# Fitting a minibinder to a GIY-YIG nuclease family protein

The surface covered by the binder was formed mainly by two target helices and the loops beside them. The target was a GIY-YIG nuclease family protein from Gammaproteobacteria, and the binder was a 65-residue miniprotein with three strands and a helix. All structures and binding effects described here were computed, not measured.

Target sequence: MTRRKANQYFHVYILVSQSAESVVKVGKANNLSRTRSLARMGYAGRHDWSHIASFPMNSNHEALALESLVIAKLSNQGYKLPRMSWTNLINGKPSYADECFSCSAEHAITVANEMASLIEQHI

Starting binder: MKIRRIRFVLFTRAGDGDYDKRRFIFPKSDPDGFRIFEIIIKIFKYLGDEDFQFRFKVYEMEEDQ

In silico complex, binder last:
């Protein structure tokens, strides 16, 4: 008998929304259903979030490190969008979005690959 | 029973913007917590240039259980 783990326990994801202006979101999750949830909620006022890339990590700490490094790098490059207020359409409650970026999805993926490589080199 | 915890707070910004704040909290007995923290700091120092800034604070706390 072999127990098969469903997938990666921890990963950093990159989503894109292409409504009026393209917006990239970087986040961390335990499963891939997060994209549908964010779209249903209206995260950052948008409903068309698409999952573009996933970066599995061996631990929660490594996923947090990757997420932090990607966010810091994209912010340093001038891509971080101002904090956005939005209303969660499922529960009606106000919320904020702090992890949205104006870069292309391809650029965000390149940065995430670079940061993941640096983590691998330094463990 | 008392548990010692490490709270690591990382502050980052680009240029003159506001600092983004991220927290890592882990038991003092967790070596992966310290290892990942050291890796994060090494990478930030490696990437450093005049437009990239970071600060950090580390707290050791003791909590009753």
């Amino acid at each position: 008998m072999t127990r098969r783990k469903a997938n990666q326990y921890f990963h950093v994801y990159i989503l894109v929304s292409q409504s009026a202006e393209s917006v990239v979101k970087v986040g961390k999750a335990n499963n891939l259903s997060r994209t549908r949830s964010l779209a249903r909620m209206g995260y950052a006022g948008r409903h068309d979030w698409s999952h573009i890339a996933s970066f599995p990590m061996n631990s929660n700490h490594e996923a947090l490190a990757l997420e932090s490094l990607v966010i810091a790098k994209l912010s340093n490059q001038g891509y971080k969008l101002p904090r956005m207020s939005w209303t969660n359409l499922i529960n009606g409650k106000p919320s904020y979005a702090d992890e949205c970026f104006s870069c292309s999805a391809e650029h965000a993926i390149t940065v995430a690959n670079e940061m993941a490589s640096l983590i691998e080199q330094h463990i | 029973m008392k548990i010692r915890r490490i709270r690591f707070v990382l502050f980052t910004r680009a240029g003159d913007g506001d600092y983004d704040k991220r927290r890592f909290i882990f038991p003092k007995s967790d070596p992966d917590g310290f290892r990942i923290f050291e890796i994060i700091i090494k990478i930030f120092k490696y990437l450093g240039d005049e437009d990239f800034q970071f600060r950090f604070k580390v707290y050791e706390m003791e909590e009753d259980q």

One target helix presented H61 through N76, the other presented M115, L118, I119 and H122, and the loops supplied K80, P82 and E99. At the start, the binder's helix lay against both helices, while its second strand reached the first helix and the loops.

In each step, a script made several swaps in the best design so far. Swaps always refer to the binder, and the target residues discussed are all numbered 61 or higher.

## 1. I39K + L47Y + F52I

Against the starting design, I39K + L47Y + F52I came second in predicted binding. The binder's I39 had touched target I123, L47 had met M115 and L118, and F52 had rested against N76. The variant could not be placed reliably, so its contacts were unknown. A charge and a bulky ring may have suited the nonpolar second target helix poorly.

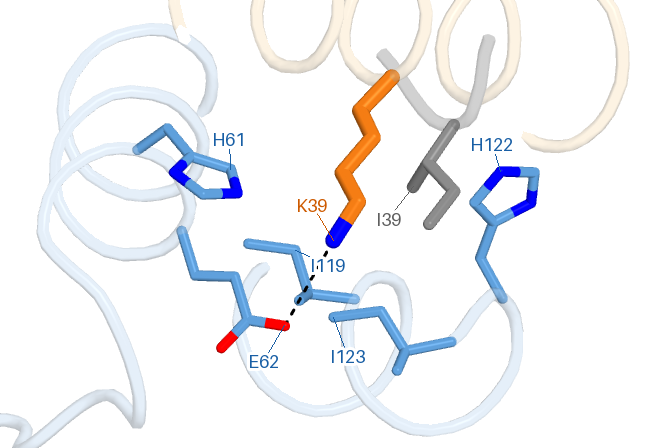
I39K near target I119, H122 and I123, with the old side chain gray, the new one orange and target residues blue. Only one of the repeated predictions is pictured each time, with dashes for its possible hydrogen bonds; the text counts only contacts that most of the models share.

## 2. R22Y + I43V + F52Y

R22Y + I43V + F52Y weakened predicted binding, and no dependable complex emerged. On the binder's second strand, R22 had formed salt bridges with target E67 and E99, which neutral tyrosine cannot do. Valine also shortened I43, which had nestled among target L69, L118, I119 and H122. Either swap, or the hydroxyl added at 52, could have mattered.

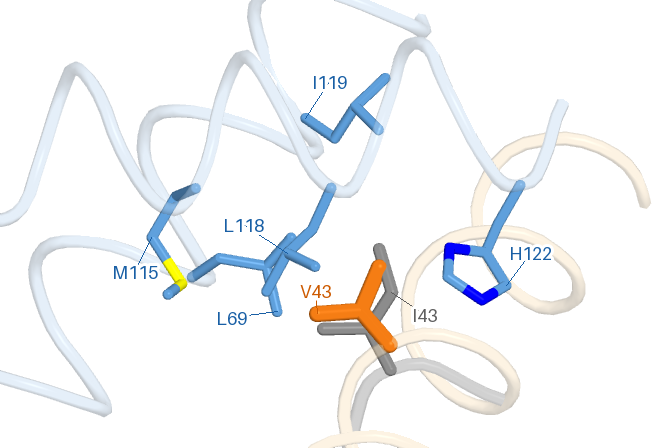
I43V beside target L69, L118, I119 and H122.

## 3. I39T + F52I

For I39T + F52I, the prediction was essentially no change in affinity, and the starting design stayed. The binder's T39 touched target H122 where I39 had touched I123, while I52 kept the contact with N76. Both positions appeared to have some latitude, and F52I looked an unlikely sole cause of the loss in step 1.

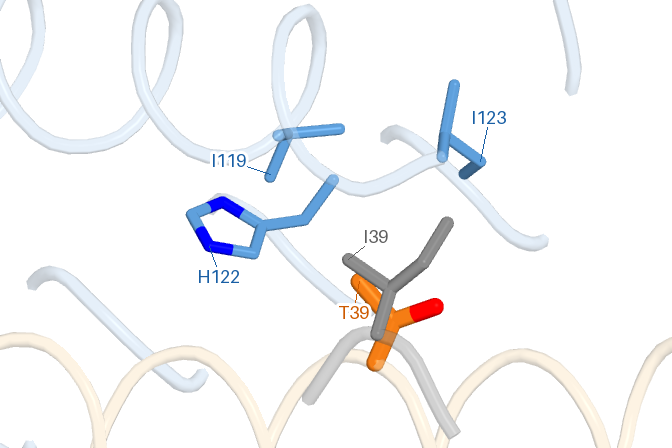
I39T beside target I119, H122 and I123.

## 4. F11R + A14D + I43G

With F11R + A14D + I43G, recognition of the target was expected to deteriorate. The binder's F11 had made no lasting target contact, and A14 had touched target N76. Glycine removed the whole side chain from well-connected position 43, and it also tends to destabilize helices. That was a plausible cause, though the variant's placement was too uncertain to check.

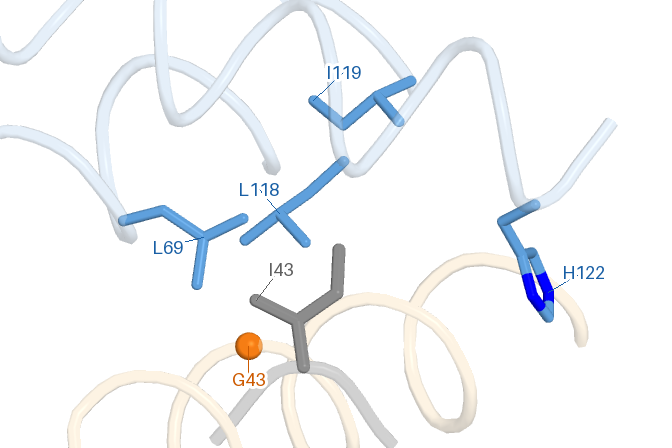
I43G among target L69, L118, I119 and H122.

## 5. D16H + I40V + Q53N

Between D16H + I40V + Q53N and the starting design, the predicted advantage went to the variant, and all three swaps were carried forward. In the binder's helix, V40 met target A65 as I40 had. Loop positions 16 and 53 had no stable target contact before or after.

Elsewhere, the binder's D20 gained a salt bridge with target K80 and F26 reached H61, while L47 lost L118. The smaller valine may have let the binder settle differently, but its effect was not isolated.

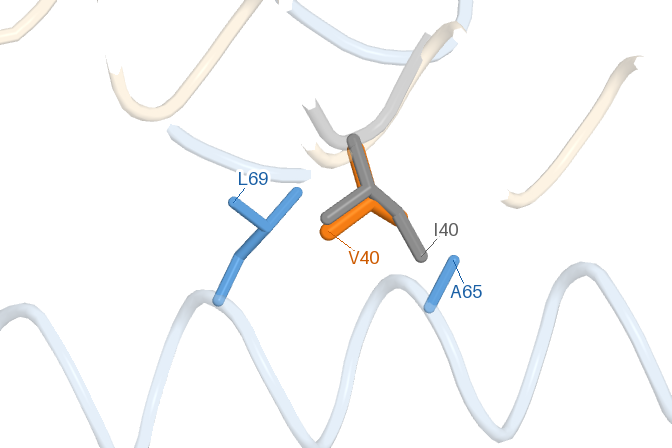
I40V facing target A65 and L69.

## 6. A14D + R22K + F56I

A14D + R22K + F56I greatly strengthened predicted binding, making this the best design so far. The binder's K22 preserved the salt bridges to target E67 and E99 and the contact with S68. A14 had by now been resting against target K80, whereas D14 only grazed S75 and K80. Position 56 remained out of steady contact.

The binder's H16 gained a hydrogen bond to the backbone of target K80 and a contact with P82, and L47 regained L118. A better-seated binder loop was one possible explanation. A14D, also present in step 4, was evidently compatible with a gain.

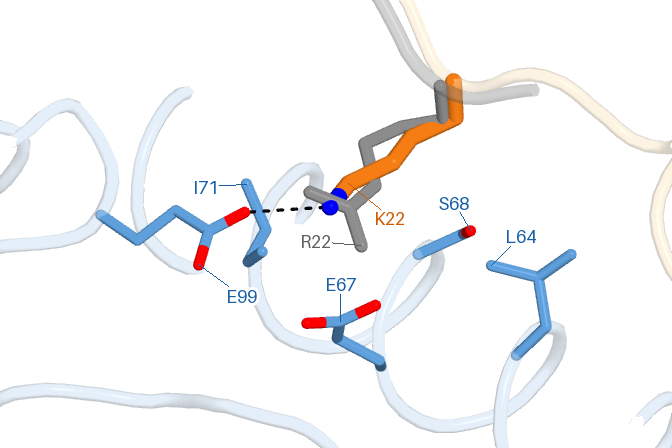
R22K near target E67, S68 and E99.

## 7. G15Q + D20I + F26H

The predicted outcome of G15Q + D20I + F26H was a large loss of affinity. The binder's Q15 added a hydrogen bond to the backbone of target G78. However, I20 lost the aspartate's salt bridge with target K80, H26 lost the phenylalanine's contact with H61, and K22 left S68. The new bond apparently could not make up for losses at both ends of the second strand.

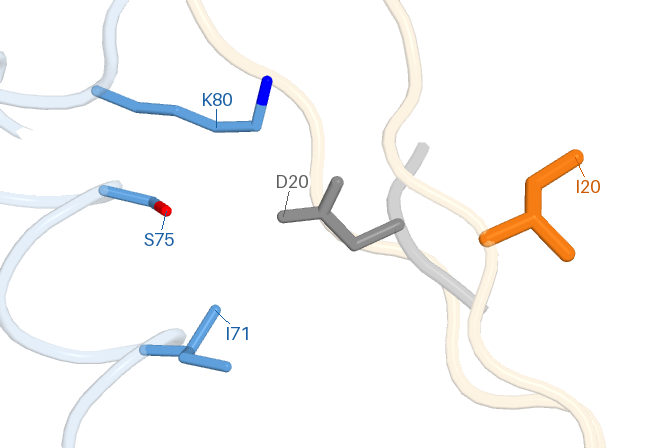
D20I near target I71, S75 and K80.

## 8. R23G + F44I

Under R23G + F44I, modelled recognition deteriorated sharply. The ring of the binder's F44 had covered target L69 and A72, but isoleucine only brushed L69. Position 23 grazed target L64 either way, and H16 lost its hydrogen bond to K80. Alanine's small side chain leaves room that a large ring probably filled well, although glycine may also have loosened the binder's strand.

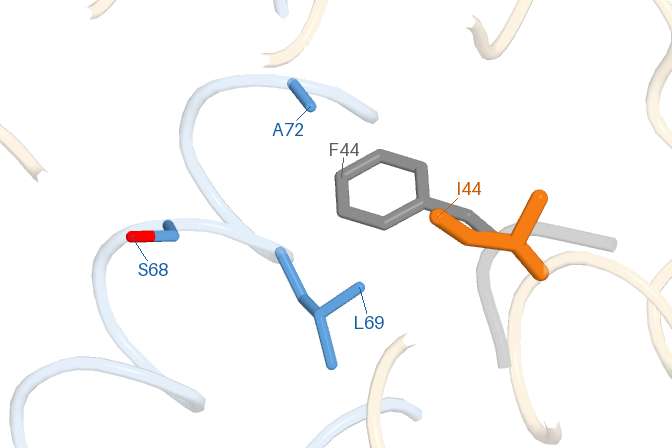
F44I facing target S68, L69 and A72.

## 9. D20L + I39W + F52L

D20L + I39W + F52L fell far behind the best design so far in predicted binding, with no trustworthy arrangement on the target. As in step 7, a nonpolar residue replaced the binder's partner for target K80. Tryptophan also added bulk where I39 had met target H122 and I123, and leucine replaced a ring that had spanned A72, K73 and N76.

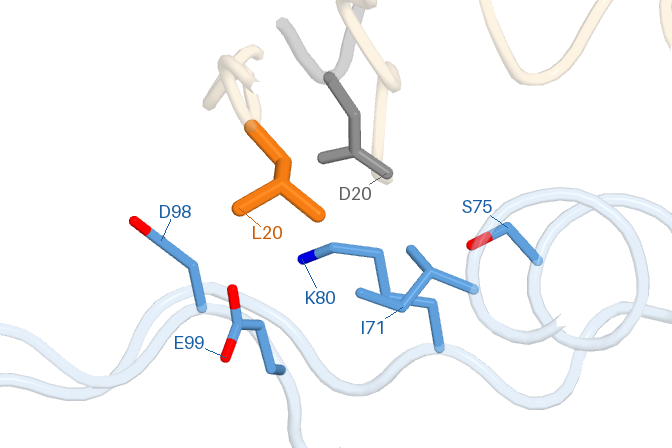
D20L near target S75, K80 and E99.

## 10. F26L + I43K

F26L + I43K severely weakened predicted binding, and the complex could not be modelled with confidence. The binder's F26 had lain against target H61. Lysine at 43 would have brought a charge among target L69, L118 and I119, where shedding water is costly. Smaller and charged replacements for I43 had now both accompanied losses, though always alongside other swaps.

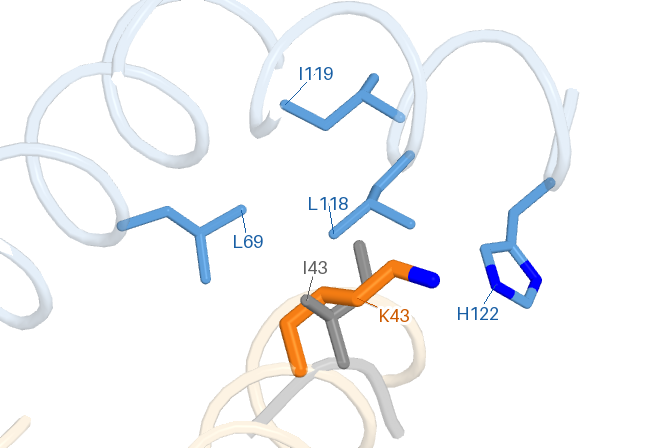
I43K among target L69, L118, I119 and H122.

## 11. K22R + F44A + F52V

For K22R + F44A + F52V, the forecast was a steep drop in affinity. The binder's R22 kept the salt bridge to target E99 and reached I71, but lost the bridge to E67. A44 let go of target L69 and A72, and V52 retained only N76. Binder contacts with target P82, A65 and L118 also disappeared, although F24 gained S68. Shrinking both phenylalanines probably left the area around target A72 poorly covered.

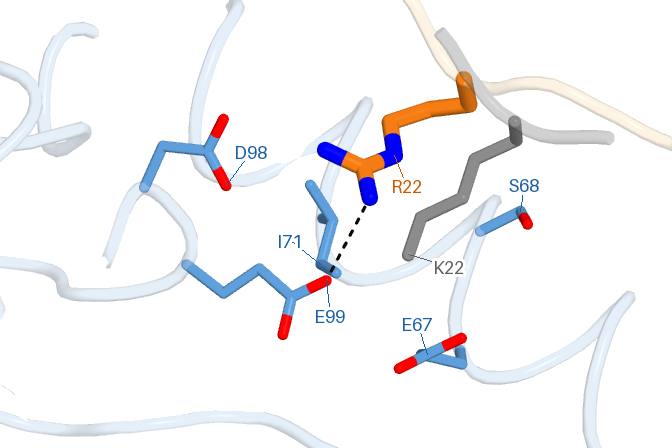
K22R near target E67, S68, I71 and E99.

## 12. D51G + F52P

With D51G + F52P, recognition was predicted to improve, and both swaps joined the best design so far. In the loop after the binder's helix, G51 kept the backbone hydrogen bond to target N76, which needs no side chain. P52 touched only target A72, giving up K73 and N76. The binder's V40 gained target L69, while L47 lost L118.

These contacts did not readily explain the gain. Flexible glycine followed by rigid proline may have favored a suitable loop shape.

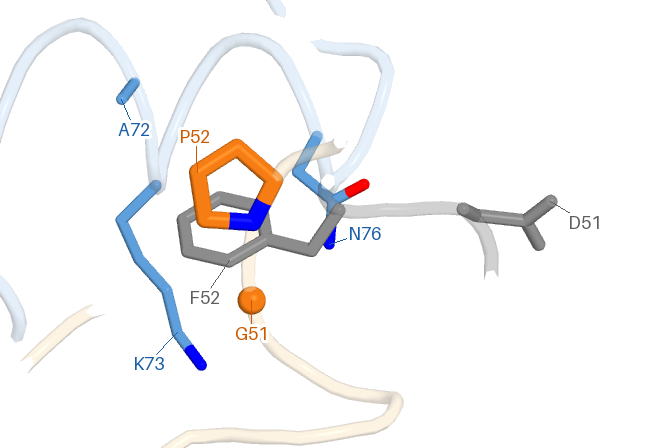
D51G + F52P beside target A72, K73 and N76.

## 13. I36V + G48S

In predicted binding, the best design so far held a wide advantage over I36V + G48S, for which no reliable placement was found. The binder's I36 had leaned against target H61 and E62, and valine offered less reach. G48 had no lasting target contact, but glycine just after a helix often adopts a backbone shape that other residues resist.

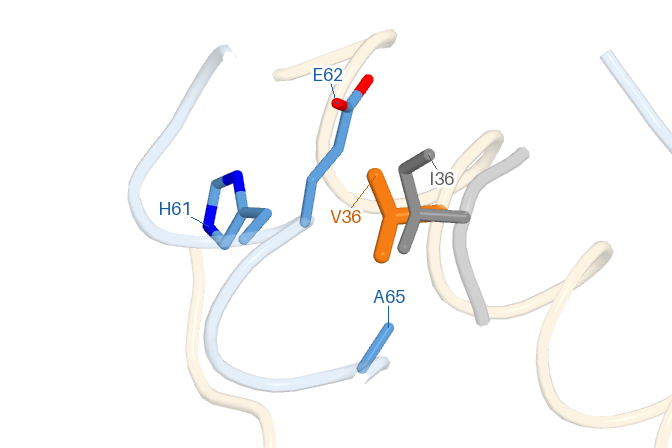
I36V near target H61, E62 and A65.

## 14. F24Y + Y46W + E50Q

F24Y + Y46W + E50Q weakened predicted binding considerably. The binder's Y24 kept target L64 and S68 but lost A65, and W46 still touched L118. E50 had made a salt bridge with target K73 and backbone hydrogen bonds with K73 and N76; neutral Q50 only hydrogen-bonded to K73.

The binder also moved, gaining contacts through L10 but losing hydrogen bonds from H16 to target K80 and from D30 to H61. The added hydroxyl, larger ring or missing charge could each have contributed.

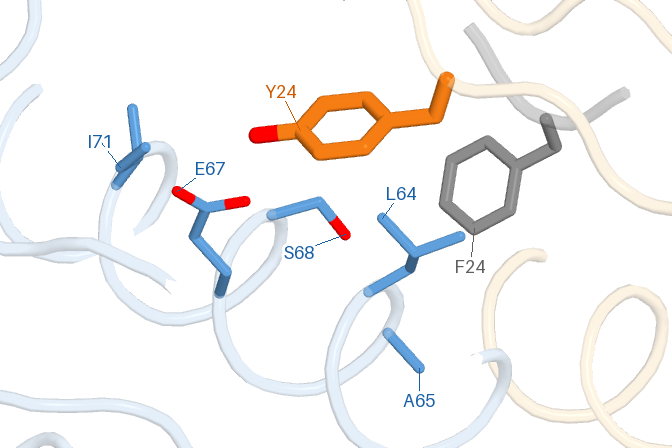
F24Y facing target L64, A65 and S68.

## 15. L47I + F54A

The computed result of L47I + F54A was a large loss of affinity. The binder's I47 kept target M115 and added K73. A54, unlike F54, touched target A72 and made a backbone hydrogen bond to N76. These gains came with a displaced binder, in which T12 lost target A72, F24 lost A65 and H16 lost its bond to K80. F54 may have supported the binder's own fold.

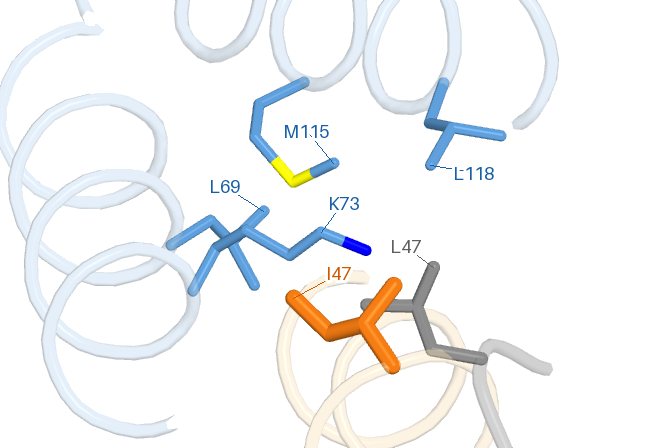
L47I near target K73, M115 and L118.

## 16. I25N + G33E + G48S

With I25N + G33E + G48S, recognition was expected to deteriorate badly, and the binder's position became uncertain. Its I25 and G33 had only skimmed target H61, so the old contacts explained little. Asparagine may have weakened the strand, or glutamate may have crowded the target. G48S, shared with step 13, was another candidate.

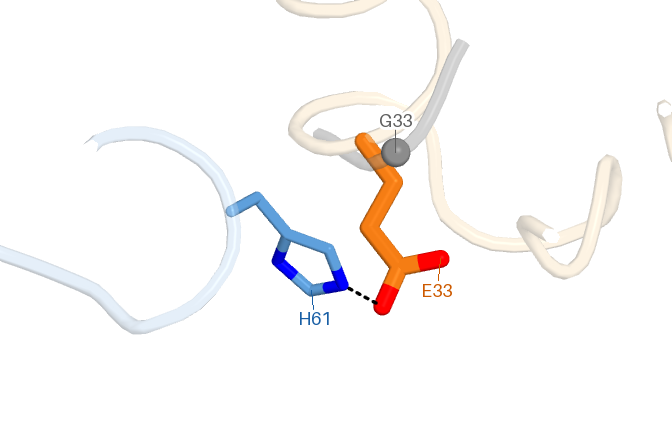
G33E beside target H61.

## 17. I36V + L47I

Set against the best design so far, I36V + L47I lost heavily in predicted binding and gave no credible complex. These conservative swaps affected opposite ends of the binder's helix, where I36 had met target H61 and E62, and L47 had met M115. Each had appeared in an earlier large loss, suggesting that exact shape mattered, though neither was tested alone.

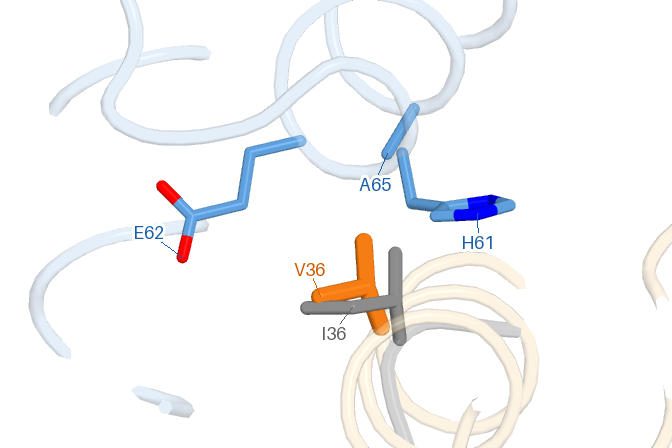
I36V facing target H61, E62 and A65.

## 18. T12S + K22Y + Y46V

T12S + K22Y + Y46V greatly weakened predicted binding. All three binder positions lost their target partners: A72 for T12, E67, E99 and S68 for K22, and L118 for Y46. The binder slid into another arrangement, with K21 taking over the salt bridge to target E99, while H16 and D20 lost their bonds to K80. As in step 2, tyrosine was probably a poor match for the target's glutamates.

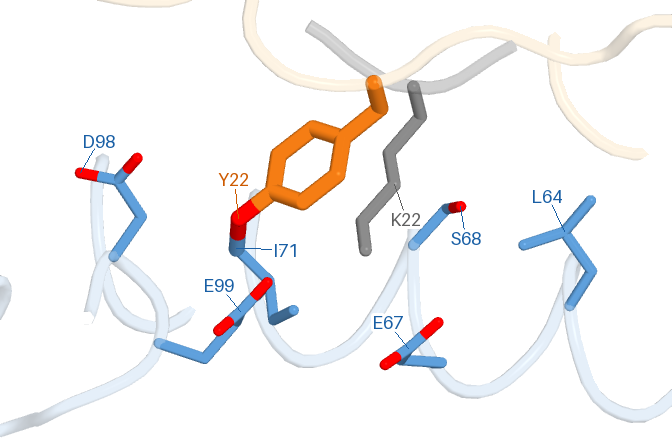
K22Y near target E67, S68 and E99.

## The resulting design

The best design overall came from step 12 and carried A14D + D16H + R22K + I40V + D51G + F52P + Q53N + F56I. Its predicted binding was far better than that of the start, and its interface was modelled with confidence.

Final binder: MKIRRIRFVLFTRDGHGDYDKKRFIFPKSDPDGFRIFEIVIKIFKYLGDEGPNFRIKVYEMEEDQ

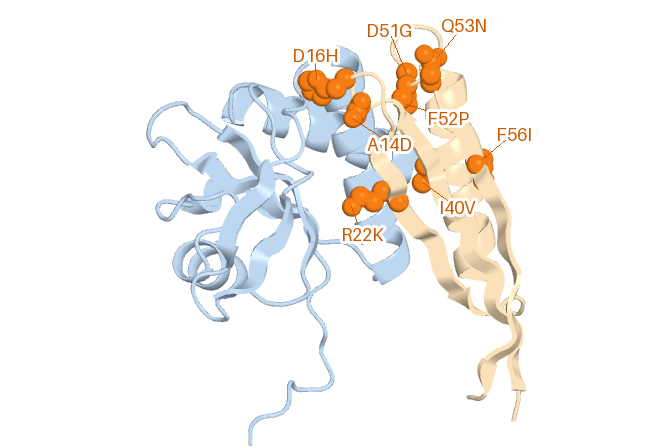
The whole final complex, with the target pale blue, the binder pale orange and side chains that differ from the start as orange spheres.

## What this target wants from a binder

The predictions favored a nonpolar center, although grouped swaps made each individual preference an inference. Binder I43 sat among target L69, L118, I119 and H122, and the large ring of F44 covered L69 and A72. Around them, binder F24 met target L64, A65 and S68, F26 and I36 met H61, compact V40 met A65 and L69, Y46 met L118, and L47 met M115.

At the edges, the predictions favored complementary charges: lysine at binder 22 for target E67 and E99, aspartate at 20 for K80, and glutamate at 50 for K73. They also favored histidine at 16, bonded to the backbone of target K80, and glycine and proline at 51 and 52 beside N76 and A72. Threonine appeared tolerable at binder 39.

The predictions argued against shrinking binder residues 36, 43 or 44, putting a charge at 43, or removing one at 20, 22 or 50. They also urged caution with G48 and F54, which might shape the binder without steadily touching the target, and with new contacts gained by displacing established ones.